# Side-chain changes in a nanobody designed against SdhE

## The starting design

The starting design is a 123-residue nanobody (VHH) directed at the FAD assembly factor SdhE from Pseudomonadota.

Target sequence: MSQVEHVLWPRNVVRWRSRRGILELDLILMPFFDAYYHHLTPDQRHLHQWLLSQADADLQKWIFRKDRDPDLDPLHLSWIDFVSESVPSPII

Starting nanobody: QVQLQESGGGLVQAGGSLRLSCTTSGLISGIQDISWFRQAPGEEREFVGAILWDGSRTDYADSVKGRFTISRDNAKNTFYLQMNSLKTEDTAVYYCAAFKAVPPRSREALDYWGQGTQVTVSS

The two are predicted to dock like this:
Amino acid sequence: MSQVEHVLWPRNVVRWRSRRGILELDLILMPFFDAYYHHLTPDQRHLHQWLLSQADADLQKWIFRKDRDPDLDPLHLSWIDFVSESVPSPII
Amino acid sequence: QVQLQESGGGLVQAGGSLRLSCTTSGLISGIQDISWFRQAPGEEREFVGAILWDGSRTDYADSVKGRFTISRDNAKNTFYLQMNSLKTEDTAVYYCAAFKAVPPRSREALDYWGQGTQVTVSS
Repeated sequence: MSQVEHVLWPRNVVRWRSRRGILELDLILMPFFDAYYHHLTPDQRHLHQWLLSQADADLQKWIFRKDRDPDLDPLHLSWIDFVSESVPSPII
Repeated sequence: QVQLQESGGGLVQAGGSLRLSCTTSGLISGIQDISWFRQAPGEEREFVGAILWDGSRTDYADSVKGRFTISRDNAKNTFYLQMNSLKTEDTAVYYCAAFKAVPPRSREALDYWGQGTQVTVSS
């Protein structure tokens, strides 16, 4: 394991990085942060840090086009589903 | 893989100004944003502000909003924290951090931190 995997980001970093400047993503990630982040366990916060470190194109693909890479870690796949399902999908 | 070096710290009187620099080097491809943090003795590290790698958007903690400005040197991989109207409560070690996009299956580090630069604001 990398030594950097032990450090959770400060809450304000997570909030800052939840805003992507893409309407579809902001309508999922920002409400998710506001509603759920304070309830997350440390393990879930590490999963969320992984998610926020992904490129916007990958996030859009996984969340809205439902095109998930088959080789993704099952925990990461479950986390993508949890986040996208915890907030009402935007009507586009 | 990413190295960050802060500079520009020092002693300044209250009401004064300082400009900190954060120079990024190494494998800088994929950096999404640069953030500034500070830590006073016995305190937790506090978010100061952040800037997207392309410079297009910034955000600031309420305690520094209107007094501090983050910018990027267009010609270099250097970011600045301009600190104006400094107060004694701004005394801290200031750190810059880089947050990187990583491939989905990568074990790369997600964030990189500098070693910090001391800012001391005297009354």

Numbering runs sequentially along each chain, not by an antibody scheme. All structures and effects on binding described here come from computation, not experiment.

The nanobody sits against the helix bearing target W16 and R17. Binder D33, in CDR1, hydrogen-bonds to the former and forms a salt bridge with the latter. From CDR2, A50, L52, R57 and D59 gather around the same tryptophan, while framework F37 and F47 cover target P10, N12 and V13. CDR3 stretches from target V4 and W9 to W50, S53, W62 and D69.

## Q32->R and A101->K

Binder Q32 (CDR1) only grazes target R20 and Q54, and A101 (CDR3) grazes target S53. The double mutant's predicted effect on binding is inconsequential. R32 hydrogen-bonds to the backbone of target R19, and K101 rests against target A55. Repulsion between R32 and nearby target R20 may cancel these gains. The starting design remains the running best.

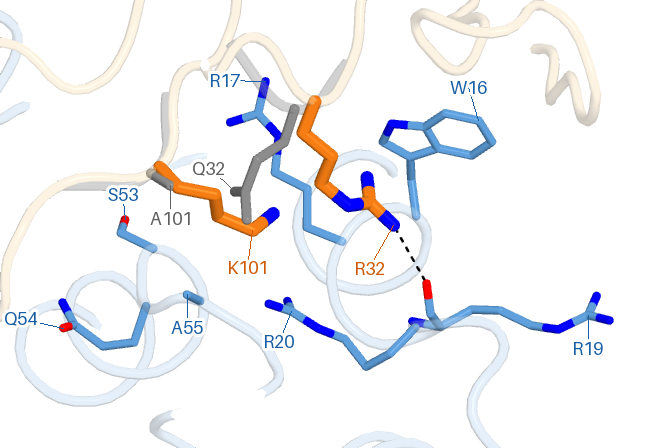
Q32->R and A101->K near target R19, R20 and A55, with old side chains gray, new ones orange and target residues blue. In every panel, a dashed line is a polar contact in that particular model; the text counts only contacts that most of the models share.

## L52->A and F99->L

Binder L52 (CDR2) lies against target W16, and F99 (CDR3) against target W9 and R17. Set against the running best, this mutant is a stronger predicted binder, and both changes are carried forward. The smaller side chains keep the same partners, although binder R57 stops packing on target R19. Less bulk may let the surfaces settle together, but neither change can be credited alone.

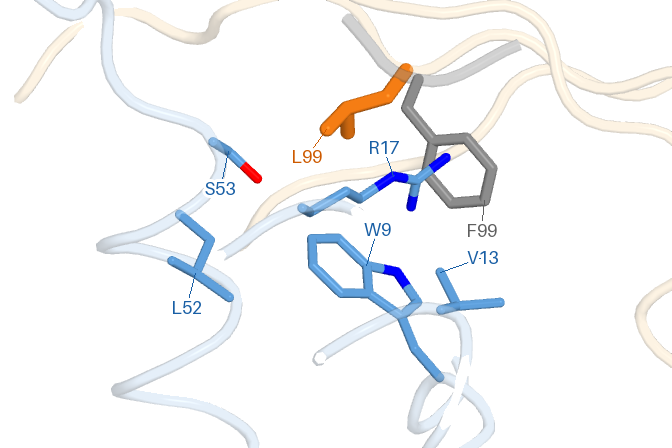
F99->L beside target W9 and R17.

## S35->Q and P103->S

Binder S35 (CDR1) has marginal contact with target R17, as does P103 (CDR3) with target W50 and Q54. With both changes in place, the binder is predicted to underperform the running best. Q35 reaches target V13, S103 stays peripheral, and binder E108 loses its packing on target H6. A polar amide beside valine, or a loop loosened without its proline, could be responsible.

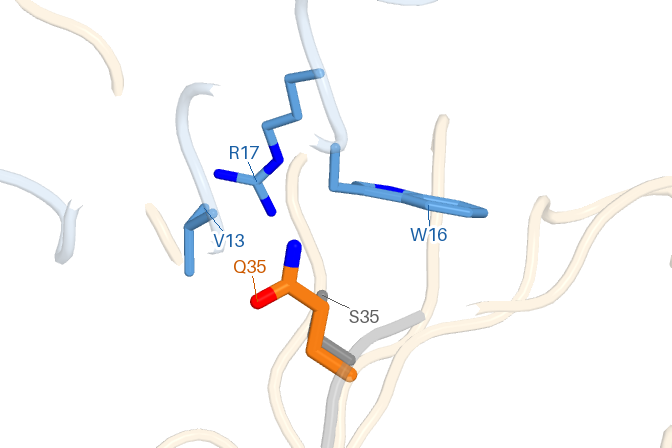
S35->Q near target V13, W16 and R17.

## R57->D and E108->F

Binder R57 (CDR2) packs on target W16 and R20 and hydrogen-bonds to the backbone of target R19, despite their like charges. Binder E108 (CDR3) packs against and hydrogen-bonds to target H6. Once both changes are introduced, modelled binding is neither tighter nor weaker, and the running best stands. D57 stays on W16 and forms a salt bridge with R19, while F108 keeps only the packing on H6. The new charge pair may offset the lost hydrogen bonds.

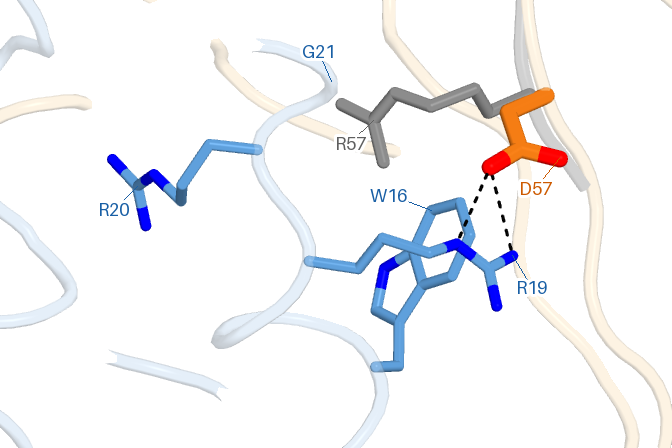
R57->D beside target W16, R19 and R20.

## S106->K

Binder S106 (CDR3) hydrogen-bonds to target W50 through its backbone. Predicted binding moves in neither direction, so serine stays. K106 makes the same bond, though binder E108 no longer packs on target H6. A main-chain contact is plausibly indifferent to this swap.

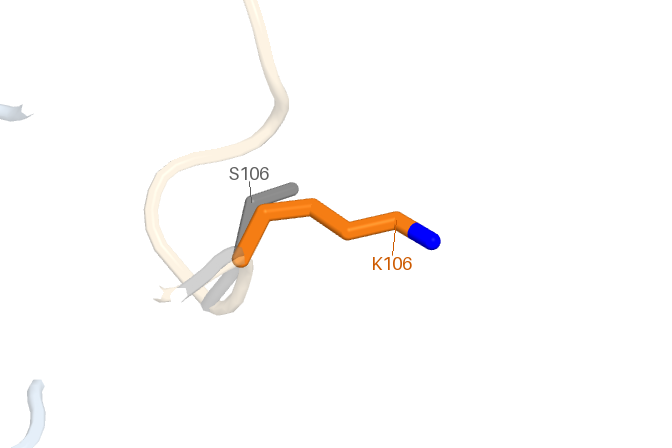
S106->K, with no target residue close enough to be drawn.

## R57->I

Binder R57, which spans target W16 and R20 and bonds to the R19 backbone, here changes alone. The computed verdict is detrimental. I57 packs on target W16 and R19 but cannot donate a side-chain hydrogen bond. Nonpolar contact apparently does not replace a polar interaction here.

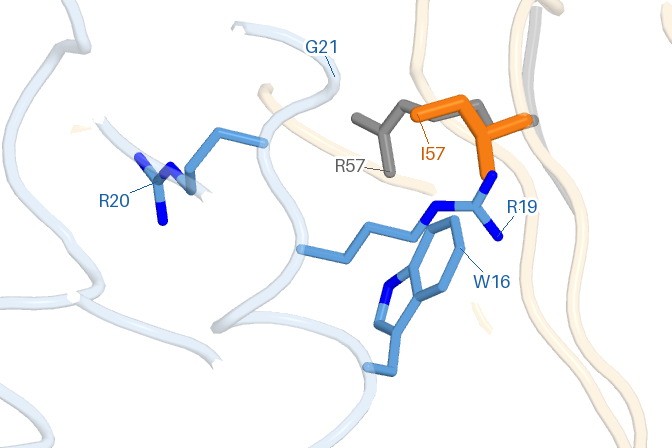
R57->I beside target W16, R19 and R20.

## A52->Y and E108->Q

Binder A52 touches target W16, and E108 engages target H6. Compared with the running best, the mutant is expected to bind more weakly. Y52 retains W16 and adds hydrogen bonds to the backbone of target R19 and R20, Q108 preserves the H6 contacts, and binder R57 regains packing on R19. These contacts do not explain the loss, though crowding by the tyrosine is possible.

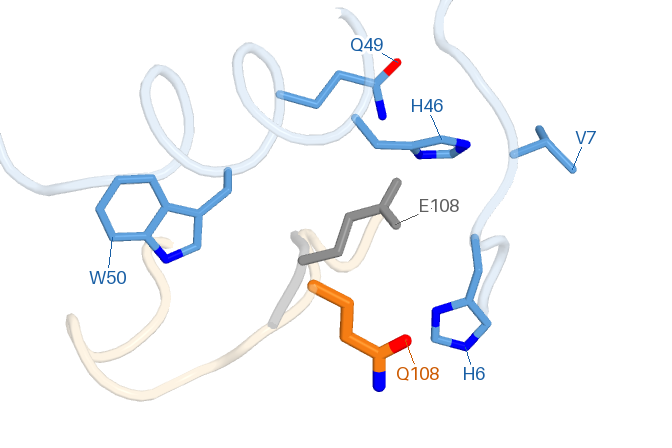
E108->Q near target H6.

## I51->F and R57->G

Binder I51 (CDR2) scarcely meets target W16, whereas R57 engages target W16, R19 and R20. With these changes, the binder falls short of the running best in the prediction. F51 remains marginal, and G57 gives up the arginine's packing and hydrogen bond. That loss is a plausible cause, although F51 may contribute.

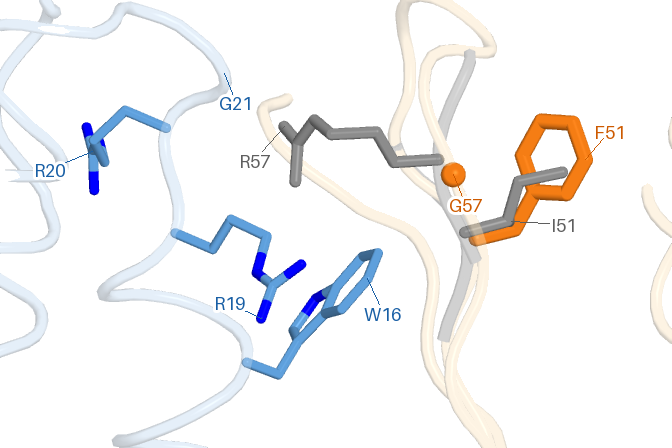
I51->F and R57->G near target W16, R19 and R20.

## I51->N and R107->Q

Binder I51 is at the fringe of target W16, and R107 (CDR3) brushes target W50 and H76. Once both are replaced, the nanobody becomes a weaker predicted binder. Q107 gains a hydrogen bond to target D73, N51 stays marginal, and binder E108 loses packing on target H6. The new bond seems not to repay the cost, which could arise at either position.

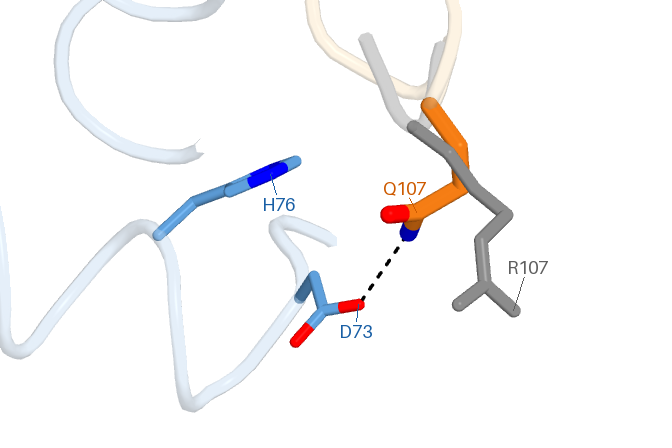
R107->Q beside target D73 and H76.

## I51->T

Binder I51, with its slight contact to target W16, now changes by itself. Computed binding moves downward. T51 touches W16 just as lightly, so the interface offers no explanation. Every mutant replacing I51 fares worse, suggesting that isoleucine supports CDR2 from within the nanobody.

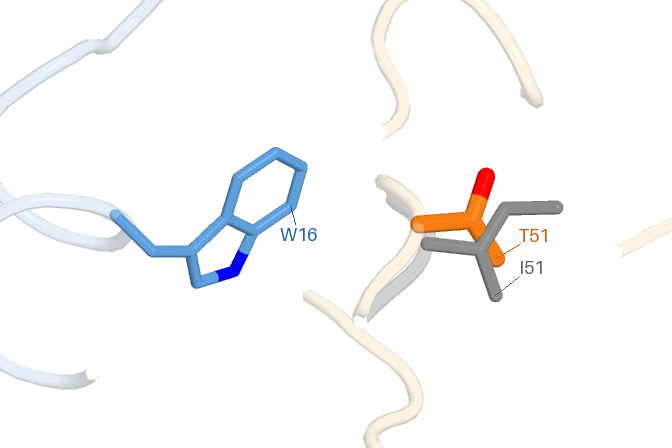
I51->T near target W16.

## D111->E

In the running best, binder D111 (CDR3) hydrogen-bonds to target W9 and forms a salt bridge with target R17. The predicted effect is beneficial, and this mutant becomes the running best. E111 keeps both interactions. Elsewhere, binder R57 gains a hydrogen bond to the target R20 backbone, and E108 loses packing on target H6. The extra methylene may let the carboxylate reach its partners with less strain.

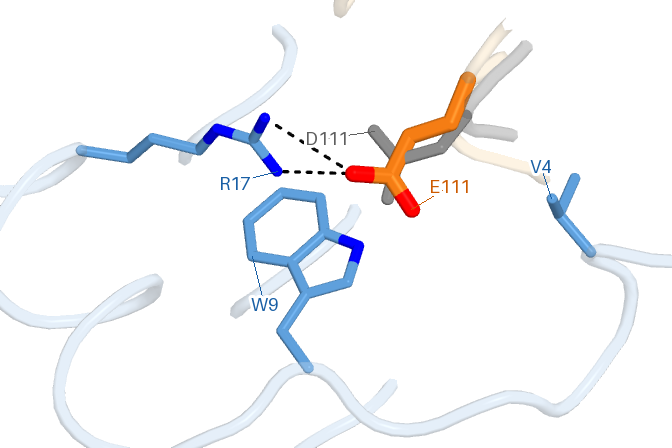
D111->E near target V4, W9 and R17.

## L99->I

Binder L99 packs against target W9 and R17. Set against the running best, the isoleucine mutant is a weaker computed binder. I99 has the same partners and volume, so shape is the likely difference: branching next to the backbone may fit this site less well.

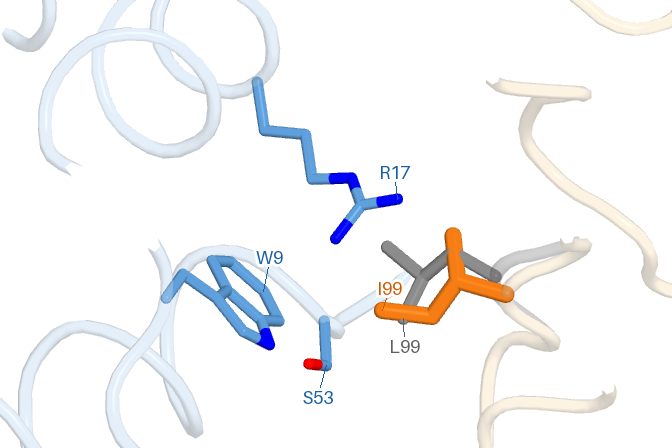
L99->I beside target W9, R17 and S53.

## R57->W

Binder R57 now packs on target W16, R19 and R20 and hydrogen-bonds to the backbone of both arginines. With tryptophan in place, the binder is predicted to underperform by a wide margin. W57 keeps packing on W16 and R19 but loses those bonds, and binder Q32 loses a hydrogen bond to the target Q54 backbone. As with isoleucine, a largely nonpolar side chain seems ill suited to this polar loop.

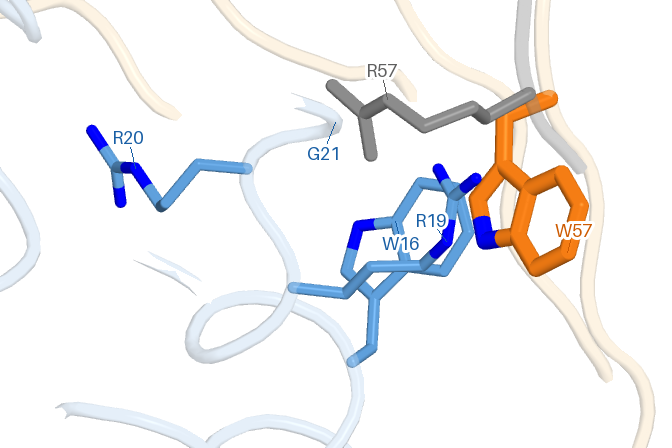
R57->W beside target W16, R19 and R20.

## A50->F

Binder A50 (CDR2) sits against target W16. Once phenylalanine is introduced, expected binding becomes far weaker. No reliable pose emerges, so new contacts cannot be assigned. The space beside the tryptophan probably fits a methyl group but not a ring.

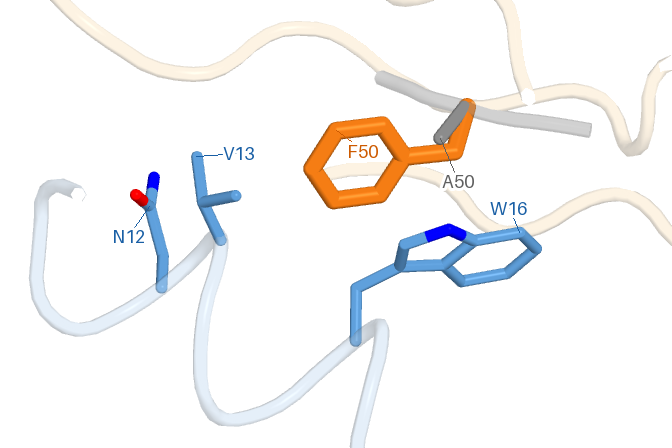
A50->F near target N12, V13 and W16.

## D59->S and L99->F

Binder D59 (CDR2) forms a salt bridge with target R15 and packs on W16, while L99 contacts target W9 and R17. Predicted binding moves sharply downward. The pose shifts: S59 keeps W16 but loses the salt bridge, and binder F99 and L110 pack on target S53. Binder R57 lets go of target R20, and Q32 of target Q54. The lost charge pair and the restored bulk may both contribute.

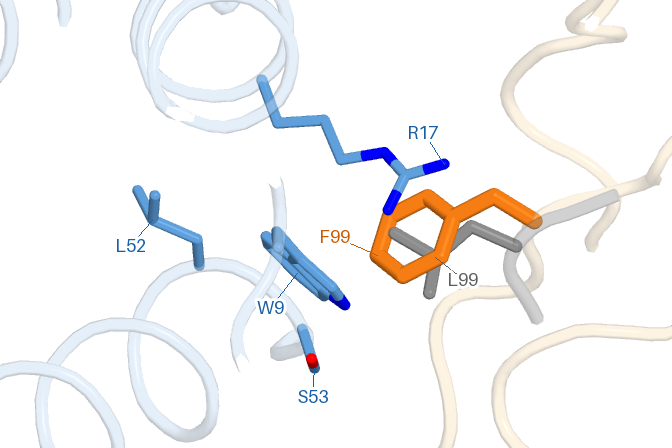
L99->F beside target W9, R17 and S53.

## Q32->L and R105->G

Binder Q32 hydrogen-bonds to the target Q54 backbone, and R105 (CDR3) packs on and forms a salt bridge with target D71. The computed verdict is beneficial, and both changes enter the running best. L32 packs on target S53, while G105 hardly reaches D71. Binder L99, R107 and E108 gain packing on target S53, H76 and V4 respectively, although binder P104 loses its backbone bond to target W50. Leucine's packing or a glycine-assisted adjustment of CDR3 may outweigh the lost polar contacts; the two cannot be separated.

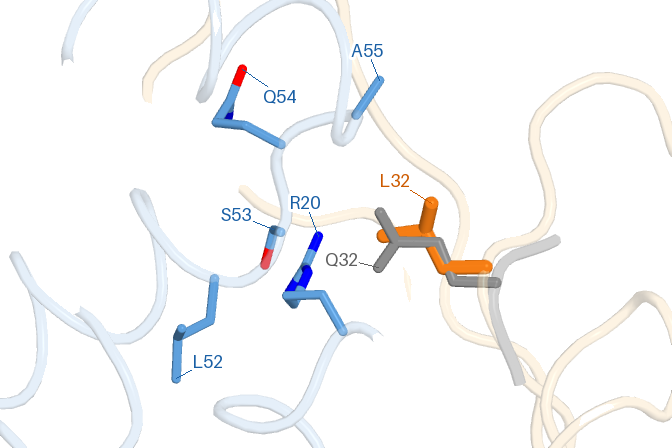
Q32->L near target S53, Q54 and A55.

## L32->Y

Binder L32 rests on target S53. Against the running best, the tyrosine mutant is a far weaker predicted binder. It yields no dependable pose. Since glutamine, arginine and leucine are all accommodated here, the rigid ring is the likely obstacle.

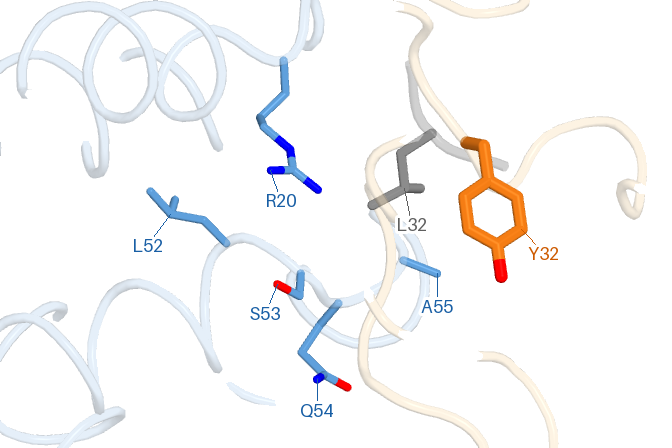
L32->Y laid onto the earlier design's pose, near target R20, S53 and Q54.

## A50->Y

Binder A50 still lies against target W16. With tyrosine in place, the binder falls far below the running best in the prediction. As with phenylalanine, the complex cannot be modelled with confidence, which again suggests too little room for a ring.

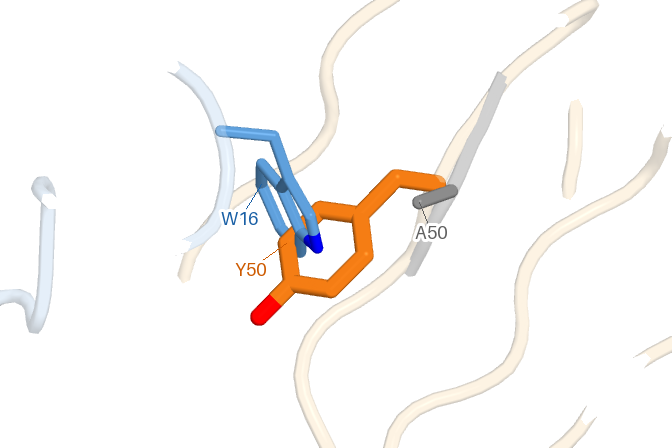
A50->Y laid onto the earlier design's pose, beside target W16.

## The resulting design

The best design overall carries Q32->L, L52->A, F99->L, R105->G and D111->E. It is predicted to bind far better than the start, with a confidently modelled interface.

Final nanobody: QVQLQESGGGLVQAGGSLRLSCTTSGLISGILDISWFRQAPGEEREFVGAIAWDGSRTDYADSVKGRFTISRDNAKNTFYLQMNSLKTEDTAVYYCAALKAVPPGSREALEYWGQGTQVTVSS

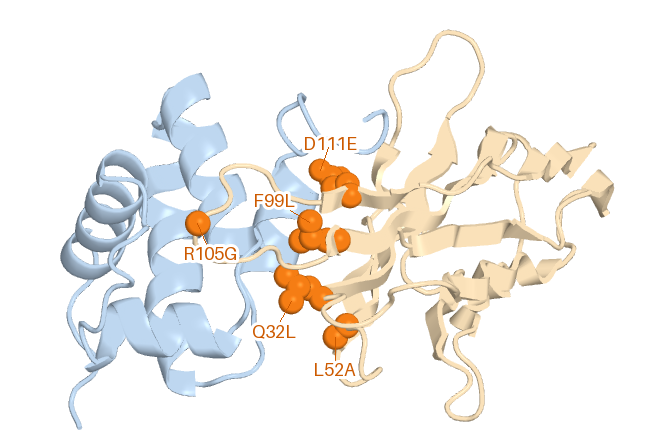
The whole final complex, with the target pale blue, the binder pale orange and side chains that differ from the start as orange spheres.

## What the target asks of a binder

The interface centres on target W16 and R17. Around them, the predictions favor retaining binder D33 and D59, with alanine at 50 and, as part of a paired change, at 52. Framework F37 and F47 cover the adjoining helix. Binder position 57 suits arginine, which hydrogen-bonds to the backbone of target R19 and R20; aspartate is tolerated, though seen only alongside another change.

Near target W9, the predictions favor leucine at binder 99 and glutamate at 111. In the final model, E111 keeps its hydrogen bond to W9 and lies near the like-charged target E5, while neither its salt bridge nor that of D59 persists. Leucine at binder 32, favored together with glycine at 105, joins L99 on target S53. Binder P104, S106 and R107 hold the far side, at target W62, W50 and D73.

The predictions argue against aromatic rings at binder 32 and 50, nonpolar replacements at 57, isoleucine at 99 and substitution of I51. Overall, they favor close fit and well-placed polar groups over added bulk.